User: One helix of this target carries a glutamine that seems to sit at the heart of the site. The target is a YCII-related domain-containing protein, and the starting binder is a nanobody. What should I know before altering anything?
Target sequence: MFIVTITYTQPIEAIEARTVEHRAWLDQHVASGLIIAAGPMVPRTGGILVVRSGGTKEELETLLKDDPFQVHGLADYTVTEFKAGKLNAALAEFA
Starting nanobody: EVQLVESGGGLVQPGGSLRLSCTTSTSLLSLLTVGWYRQAPGKQRELVASISSKGSTNYADSMKGRFTISRDNARNTVFLEMNNLTTEDTAVYYCNAISGARSRSWKQYWGQGTQVTVSS

A model of the two together, with the target as the first chain:
Amino acid sequence: MFIVTITYTQPIEAIEARTVEHRAWLDQHVASGLIIAAGPMVPRTGGILVVRSGGTKEELETLLKDDPFQVHGLADYTVTEFKAGKLNAALAEFA
Amino acid sequence: EVQLVESGGGLVQPGGSLRLSCTTSTSLLSLLTVGWYRQAPGKQRELVASISSKGSTNYADSMKGRFTISRDNARNTVFLEMNNLTTEDTAVYYCNAISGARSRSWKQYWGQGTQVTVSS
């Protein structure tokens, strides 16, 4: 499984200008079952994506290039892969 | 392997309409989430619309009300109906599919694209 950490590198006004596009892009990947959960950090300095297993880090990084926040140069992305050694049964299909 | 073939592009006048088709090489379309993207000259690729395997639709905000995505699983085809076209809709339109929910190895697939040109 993966954690994607999005760290904003532009003012919040620039982020907000692209938030609707970003959410539409997220909705595609949530609907496919690729993204398990997505949302802003608290406090809002970026966002977190929780991504299912089954792909490579490099394949995920390629897919993330179509995120409007990356397309418009608004954030830095860090992809961390982890093995879900403990997993709630509600998430079993994503492991 | 999933292969995606777009068709239905062409030249149309402003205010006109086109229907794009994305045909899959597999009868497994019913298991895929399919998206339409476009890339205008000198611009980056952007999502236009997507439709989930269960039929839920999602549209980029600027396309809402003008474009309609639909699927026909019996024909292994996803459609994009585009109405009230303007010159700003001129782009190559790409079909995209994600096979995450049914595979231990999710993968993104792209078609070759179909050109849409809106010009008088």

Reply: That glutamine is the target's Gln28. In the starting model the binder's Tyr37, Ser50 and Asn96 all engage it. Nearby, the binder's Trp106, in CDR3, lies against target residues Leu34, Arg52, Gly54, Gly55, Glu59 and Leu60, while binder Arg45 forms a salt bridge with target Asp66. Everything here is computed: the structures are models, and each change in binding is predicted, not measured. Residues are numbered sequentially along each chain. The starting nanobody is the working design until a step replaces it.

User: Take p.Asn58Asp + p.Ile98Lys + p.Trp106Phe. Any binding benefit?

Reply: None. It's predicted to be a large liability, so the working design stays. Before the step, Asn58 in CDR2 hydrogen-bonds to the backbone of target Ala24, Ile98 in CDR3 packs against His29 and Ser32, and Trp106 covers its broad patch. Afterwards the model finds no trustworthy placement on the target. Phe is smaller than Trp and may cover that patch less well, but three substitutions came together and the blame can't be divided.

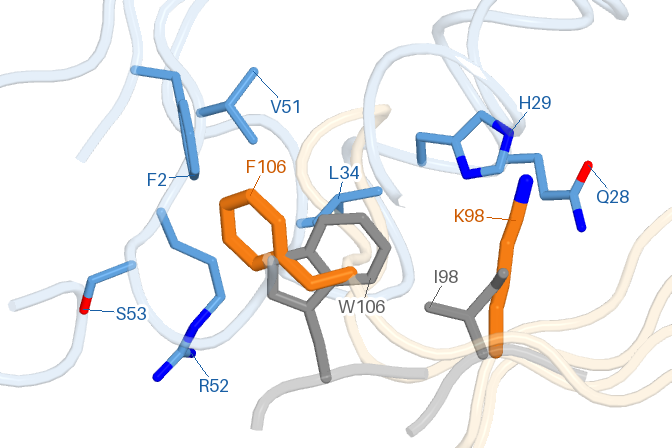
p.Trp106Phe and p.Ile98Lys laid onto the earlier pose, old side chains gray, new ones orange, and target residues blue, including His29, Leu34 and Arg52. Throughout, dashed lines are the polar contacts of just the one model drawn; the text follows the consensus of the predictions, so the two can differ.

User: Now p.Tyr59Leu + p.Lys107Arg. Is this an upgrade over the working design for binding?

Reply: Yes, it's a predicted upgrade, a plain one, and the pair is carried forward. The contacts don't explain it. Tyr59, in CDR2, only grazes target Ala24, and Leu59 has no lasting contact at all. Residue 107, in CDR3, touches nothing steadily as Lys or as Arg. Arg keeps the positive charge, so that feature is unchanged. Which substitution helps remains open.

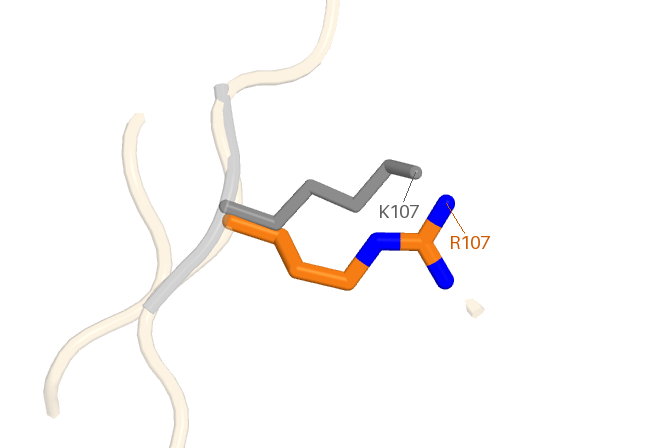
p.Lys107Arg in close-up, with no target residue close enough to be drawn.

User: Next, p.Ile98His + p.Trp106Val. Would this variant outcompete the working design for the target?

Reply: No, plausibly it would lose, and by a wide predicted margin; the working design is unchanged. Ile98 packs on target His29. Trp106 spans Leu34 to Leu60 and also pairs backbone to backbone with Gly54. With His98 and Val106, the model can't dock the binder reliably. Val has no aromatic ring and much less surface than Trp, a likely handicap at this patch, though His98 may contribute too.

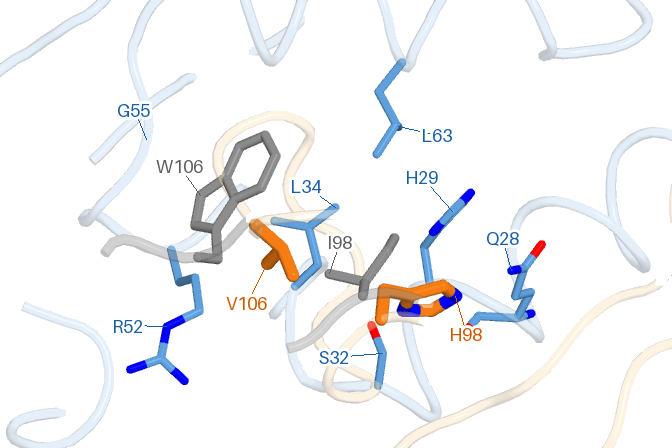
p.Trp106Val and p.Ile98His laid onto the earlier pose, near target His29, Leu34, Arg52 and Leu63.

User: What about p.Gly35Ala alone? Does binding rise?

Reply: Yes, it's predicted to rise, plainly, and Ala35 joins the working design. Position 35 is in CDR1. Gly35 only brushes target Gln28, whereas Ala35 packs on it, and Trp106 additionally reaches Leu63. The likely reason is the extra methyl group, which gives Gln28 something to rest against. As a single substitution, this gain belongs to Ala35.

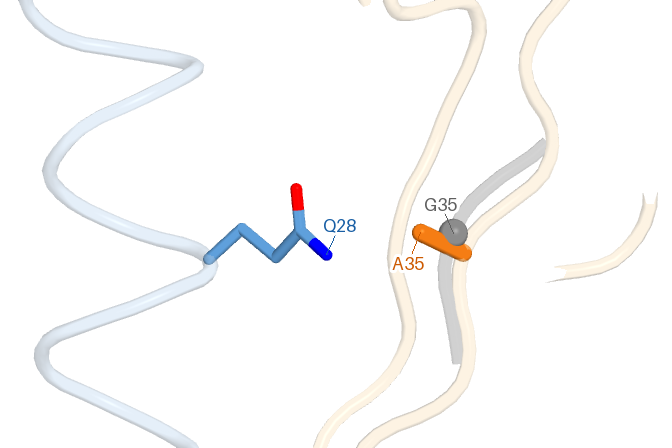
p.Gly35Ala beside target Gln28.

User: Consider p.Arg104Asn + p.Gln108Tyr, both in CDR3. Does the pair affect how the binder binds the target?

Reply: It seems to: binding is predicted to weaken greatly, and the working design stays. Arg104 merely skirts target Gly54, while Gln108 packs on Leu63. The variant has no dependable bound pose. Asn is shorter than Arg and uncharged, and Tyr is bulkier than Gln, so either could disturb the loop. The old contacts don't show which matters more.

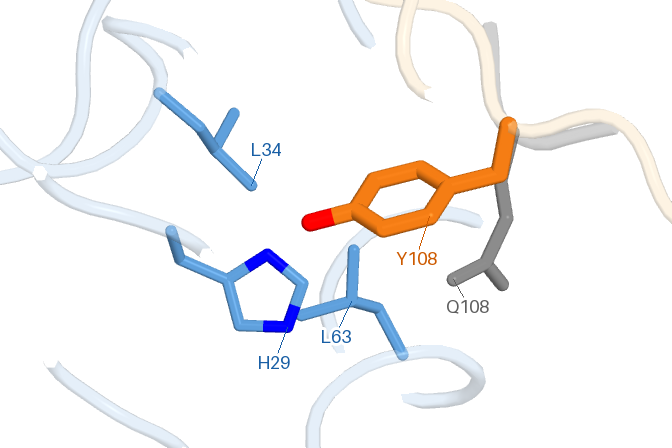
p.Gln108Tyr laid onto the earlier pose, near target His29, Leu34 and Leu63.

User: How should p.Thr33Ala + p.Ser50Ala + p.Trp106Gln be ranked against the working design?

Reply: Far below it, by prediction, so nothing is carried forward. Thr33, in CDR1, hydrogen-bonds through its side chain to the backbone of target Ala31 and packs on Ala31 and Ser32. Ser50, in CDR2, packs on Gln28, and Trp106 holds its wide patch. The model loses its grip on where the variant sits. Both Ala substitutions remove a hydroxyl and Gln removes an aromatic ring; any of these could hurt, and they aren't tested apart.

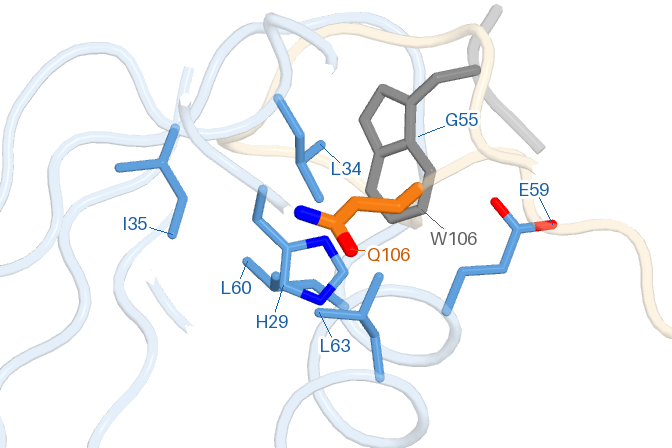
p.Trp106Gln laid onto the earlier pose, near target Leu34, Gly55, Glu59 and Leu63.

User: Then p.Arg104Leu + p.Ser105Asn. Any binding benefit?

Reply: None. It's a large predicted liability, and the working design stands. Both CDR3 residues only skim target Gly54 beforehand, and the variant yields no credible complex. Such faint contacts don't account for so large a loss. Leu does give up the positive charge of Arg104, which may matter, but Asn105 arrives at the same time.

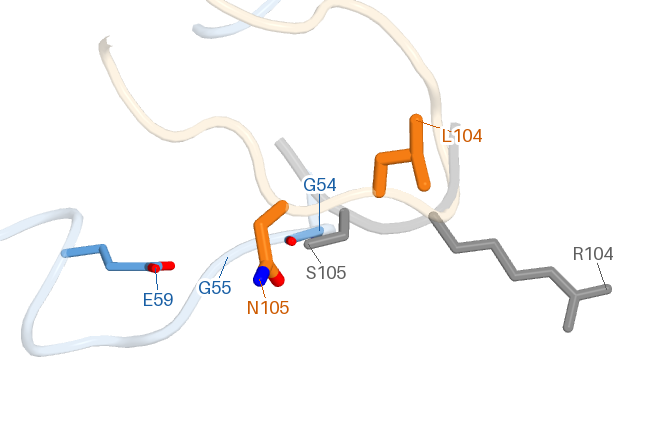
p.Arg104Leu and p.Ser105Asn near target Gly54, Gly55 and Glu59.

User: Try p.Thr33Ser + p.Ser52Tyr + p.Ser105Asn. Is it an upgrade?

Reply: No, it's a steep predicted downgrade, and the working design remains. Here a pose can be read. Tyr52, in CDR2, packs on target Gln28 and Ala31, where Ser52 only grazed Ala31. But Ser33 keeps just a light touch on Gln28 and Ser32, losing the hydrogen bond to Ala31's backbone. Ser50 comes off Gln28, and Asn58 loses its hydrogen bond to Ala24's backbone. Residue 105 stays at the edge of Gly54. Tyr's bulk may push its neighbours away, though the three substitutions aren't separated.

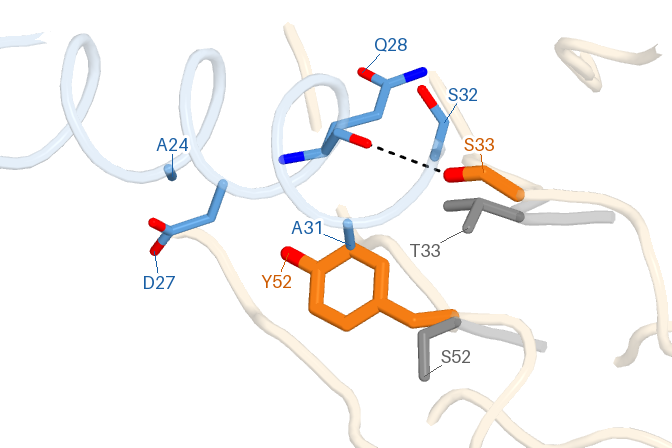
p.Ser52Tyr and p.Thr33Ser near target Ala24, Gln28, Ala31 and Ser32.

User: And p.Asn58Val by itself? Would it outcompete the working design?

Reply: No, plausibly it would lose; the predicted drop is plain rather than large, and Asn58 stays. Val58 packs on target Asp27 and Gln28 but gives up the hydrogen bond to Ala24's backbone, as a hydrocarbon side chain must. Ile98 gains Leu63, and Ala101 gains Gly33 and Leu34. Against that, Thr33 loses its hold on Ala31, and Ala35 no longer packs on Gln28. The lost polar contacts probably outweigh the new packing.

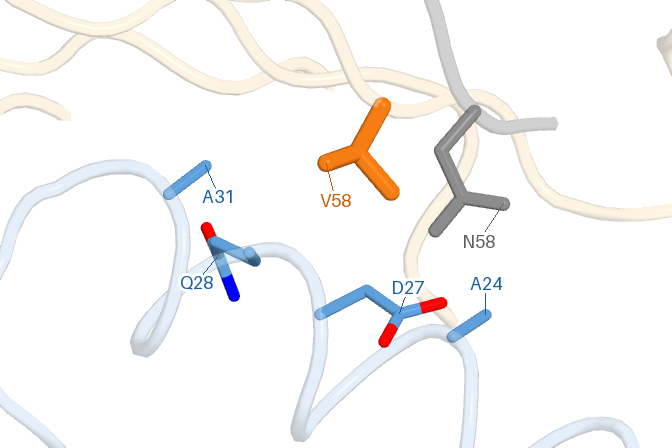
p.Asn58Val near target Ala24, Asp27, Gln28 and Ala31.

User: Does binding rise after p.Gly100Ser + p.Ser105Trp?

Reply: No, it's predicted to fall sharply, and the working design is kept. Gly100 has no steady contact and Ser105 just meets target Gly54. With both CDR3 substitutions, no convincing pose emerges. Both new side chains are larger, Trp greatly so, and crowding is a fair guess. The earlier contacts can't confirm it or single out one change.

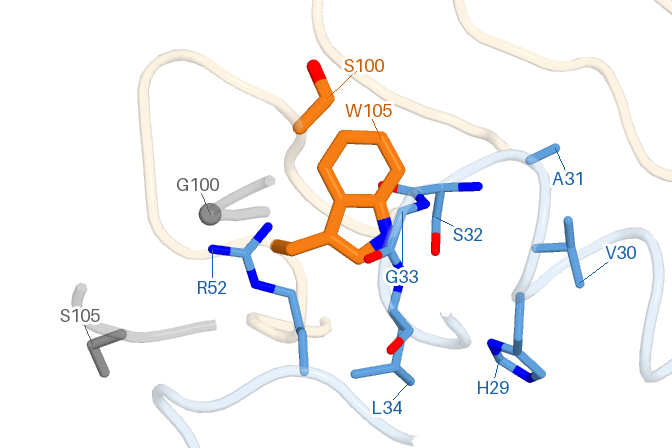
p.Ser105Trp and p.Gly100Ser laid onto the earlier pose, near target His29, Ser32, Leu34 and Arg52.

User: Does p.Thr33Val + p.Asn96Leu affect how the binder binds the target?

Reply: It seems to: binding is predicted to weaken greatly, and the working design is unaltered. Thr33 hydrogen-bonds to the backbone of target Ala31, and Asn96, in CDR3, hydrogen-bonds to Gln28. The variant can't be placed with confidence. Neither Val nor Leu has a side chain able to hydrogen-bond, so losing both polar links is a reasonable explanation, with the two shares unknown.

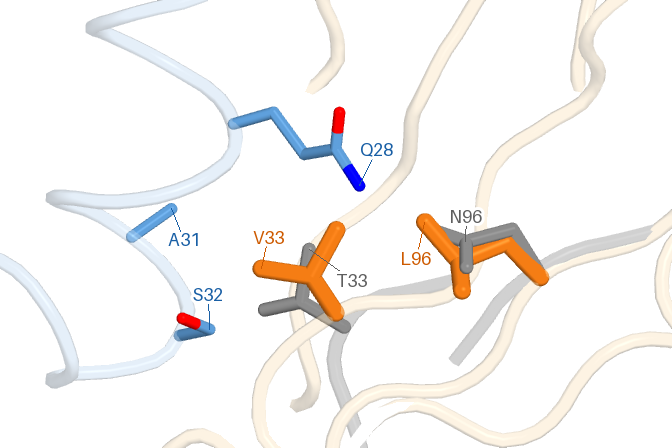
p.Thr33Val and p.Asn96Leu laid onto the earlier pose, near target Gln28, Ala31 and Ser32.

User: How should p.Thr33Ser + p.Ala35Gly + p.Ile98Leu be ranked against the working design?

Reply: Below it, by a plain predicted margin, so all three are dropped. Ser33 only grazes target Ser32, Gly35 loses the packing on Gln28, and Leu98 moves from His29 to Leu63. The whole pose shifts. Tyr37 leaves Gln28 and Asp66, and Gln44 leaves Val71, while Leu47 gains Gln28 and Ser105 bonds to Gly54's backbone and to Glu59. The smaller side chains at 33 and 35 may loosen the fit, but the shift blurs individual effects.

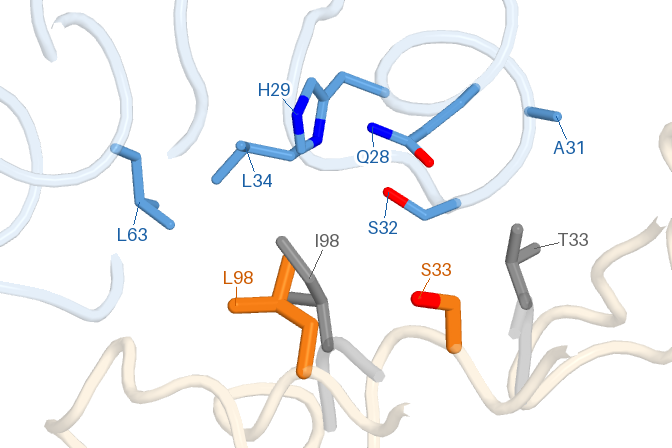
p.Ile98Leu and p.Thr33Ser near target Gln28, His29, Ser32 and Leu63.

User: What of p.Ser52Leu alone? Any binding benefit?

Reply: None. It's a large predicted liability, and Ser52 stays. In the working design Ser52 barely meets target Ala31; with Leu52 the model gives no firm pose. So little contact is at stake beforehand that it doesn't explain the drop. Leu is bulkier and greasier than Ser, and may simply not fit these surroundings.

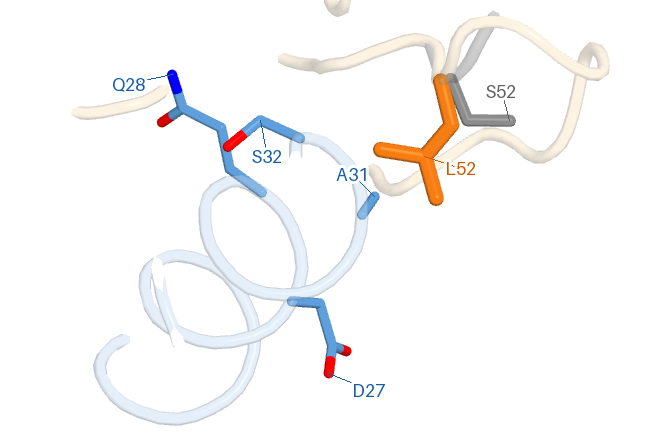
p.Ser52Leu laid onto the earlier pose, near target Asp27, Gln28, Ala31 and Ser32.

User: Is p.Ala35Gly + p.Trp106Tyr an upgrade over the working design?

Reply: No, it's a large predicted downgrade, and the working design holds. Ala35 packs on target Gln28, and Trp106 covers the surface from Leu34 to Leu63 while pairing with Gly54's backbone. The variant has no reliable pose. Tyr is aromatic but smaller than Trp, so lost coverage is a plausible cause, with the return to Gly35 possibly adding to it.

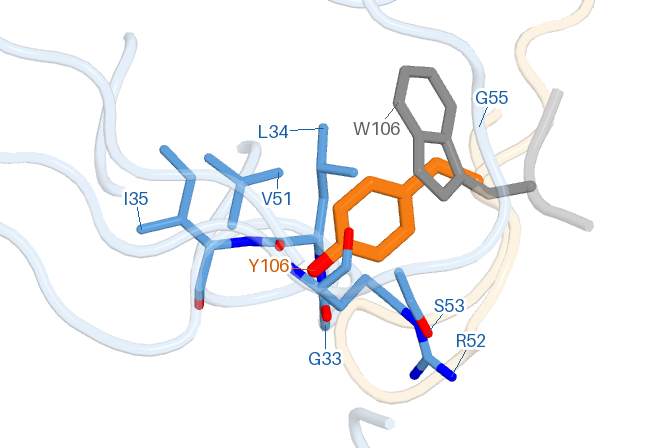
p.Trp106Tyr laid onto the earlier pose, near target Leu34, Arg52, Ser53 and Gly55.

User: Now p.Ser52Leu + p.Asn58Val + p.Ser99Thr. Would this variant outcompete the working design?

Reply: Yes, plausibly it would, with a large predicted gain, and all three are carried forward. Leu52 packs on target Ala31 and Ser32; Val58 packs on Ala24, Asp27 and Gln28. Leu32 gains Ser32 and Leu34, and Tyr37 gains a hydrogen bond to Trp25. Thr33 gives up its contacts with Ala31 and Ser32. Thr99, in CDR3, touches nothing steadily, like Ser99 before it. Two nonpolar side chains probably build a shared greasy patch. Leu52 and Val58 each lose when tried alone, so the gain belongs to the combination, and Thr99's part is unknown.

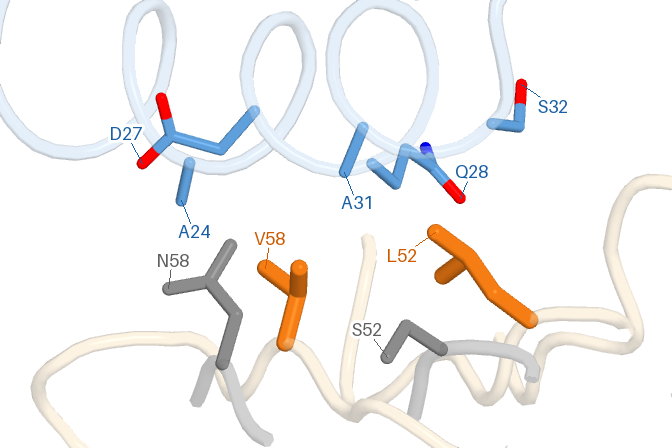
p.Asn58Val and p.Ser52Leu near target Ala24, Gln28, Ala31 and Ser32.

User: From there, p.Val58Tyr. Does binding rise?

Reply: No, it's predicted to fall steeply, and Val58 stays. Val58 packs neatly on target Ala24, Asp27 and Gln28, whereas the Tyr58 variant has no pose worth trusting. Tyr is much larger than Val, so it may be too big for this spot. Nothing else changes here, so the loss belongs to this substitution.

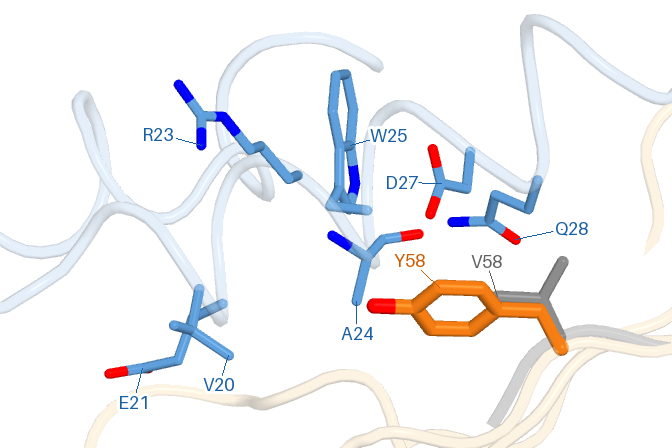
p.Val58Tyr laid onto the earlier pose, near target Ala24, Trp25, Asp27 and Gln28.

User: Which design is the overall best, and how does it hold the target?

Reply: It's the working design carrying p.Gly35Ala + p.Ser52Leu + p.Asn58Val + p.Tyr59Leu + p.Ser99Thr + p.Lys107Arg, predicted to bind far better than the start.
Best design: EVQLVESGGGLVQPGGSLRLSCTTSTSLLSLLTVAWYRQAPGKQRELVASILSKGSTVLADSMKGRFTISRDNARNTVFLEMNNLTTEDTAVYYCNAITGARSRSWRQYWGQGTQVTVSS

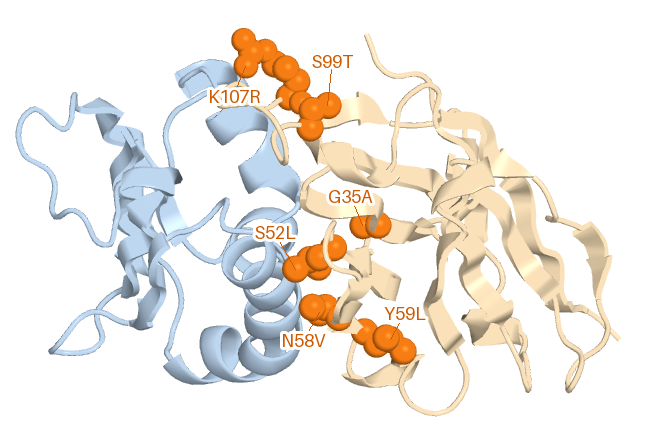
The whole complex, target pale blue and binder pale orange, with the side chains that differ from the start as orange spheres.

User: So what does this target want from a binder?

Reply: The predictions favor a large aromatic at 106. Trp106 covers target Leu34, Arg52, Gly54, Gly55, Glu59 and Leu60, and Phe, Tyr, Val and Gln all lose there, though always alongside other substitutions.

Against the helix, they favor compact nonpolar side chains: Leu52 on Ala31 and Ser32, and Val58 on Ala24, Asp27 and Gln28. These are best introduced together, since each loses alone, and Tyr58 is best avoided. Ala35 is favored over Gly in the one clean test.

Polar partners suit Gln28: Tyr37 and Ser50 both hydrogen-bond to it in the final model. Positive charge suits the acidic spots, with Arg45 facing Asp66 and Arg107 facing Glu59. Glu46 sits near the target's Glu21, an untested like-charge blemish.

More tentatively, keep Ile98, Asn96, Arg104, Ser105, Gly100 and Gln108, because every replacement tried loses, but only in company. Thr33 is less certain still: its replacements lose in mixed steps, yet the best design gives up its contacts anyway.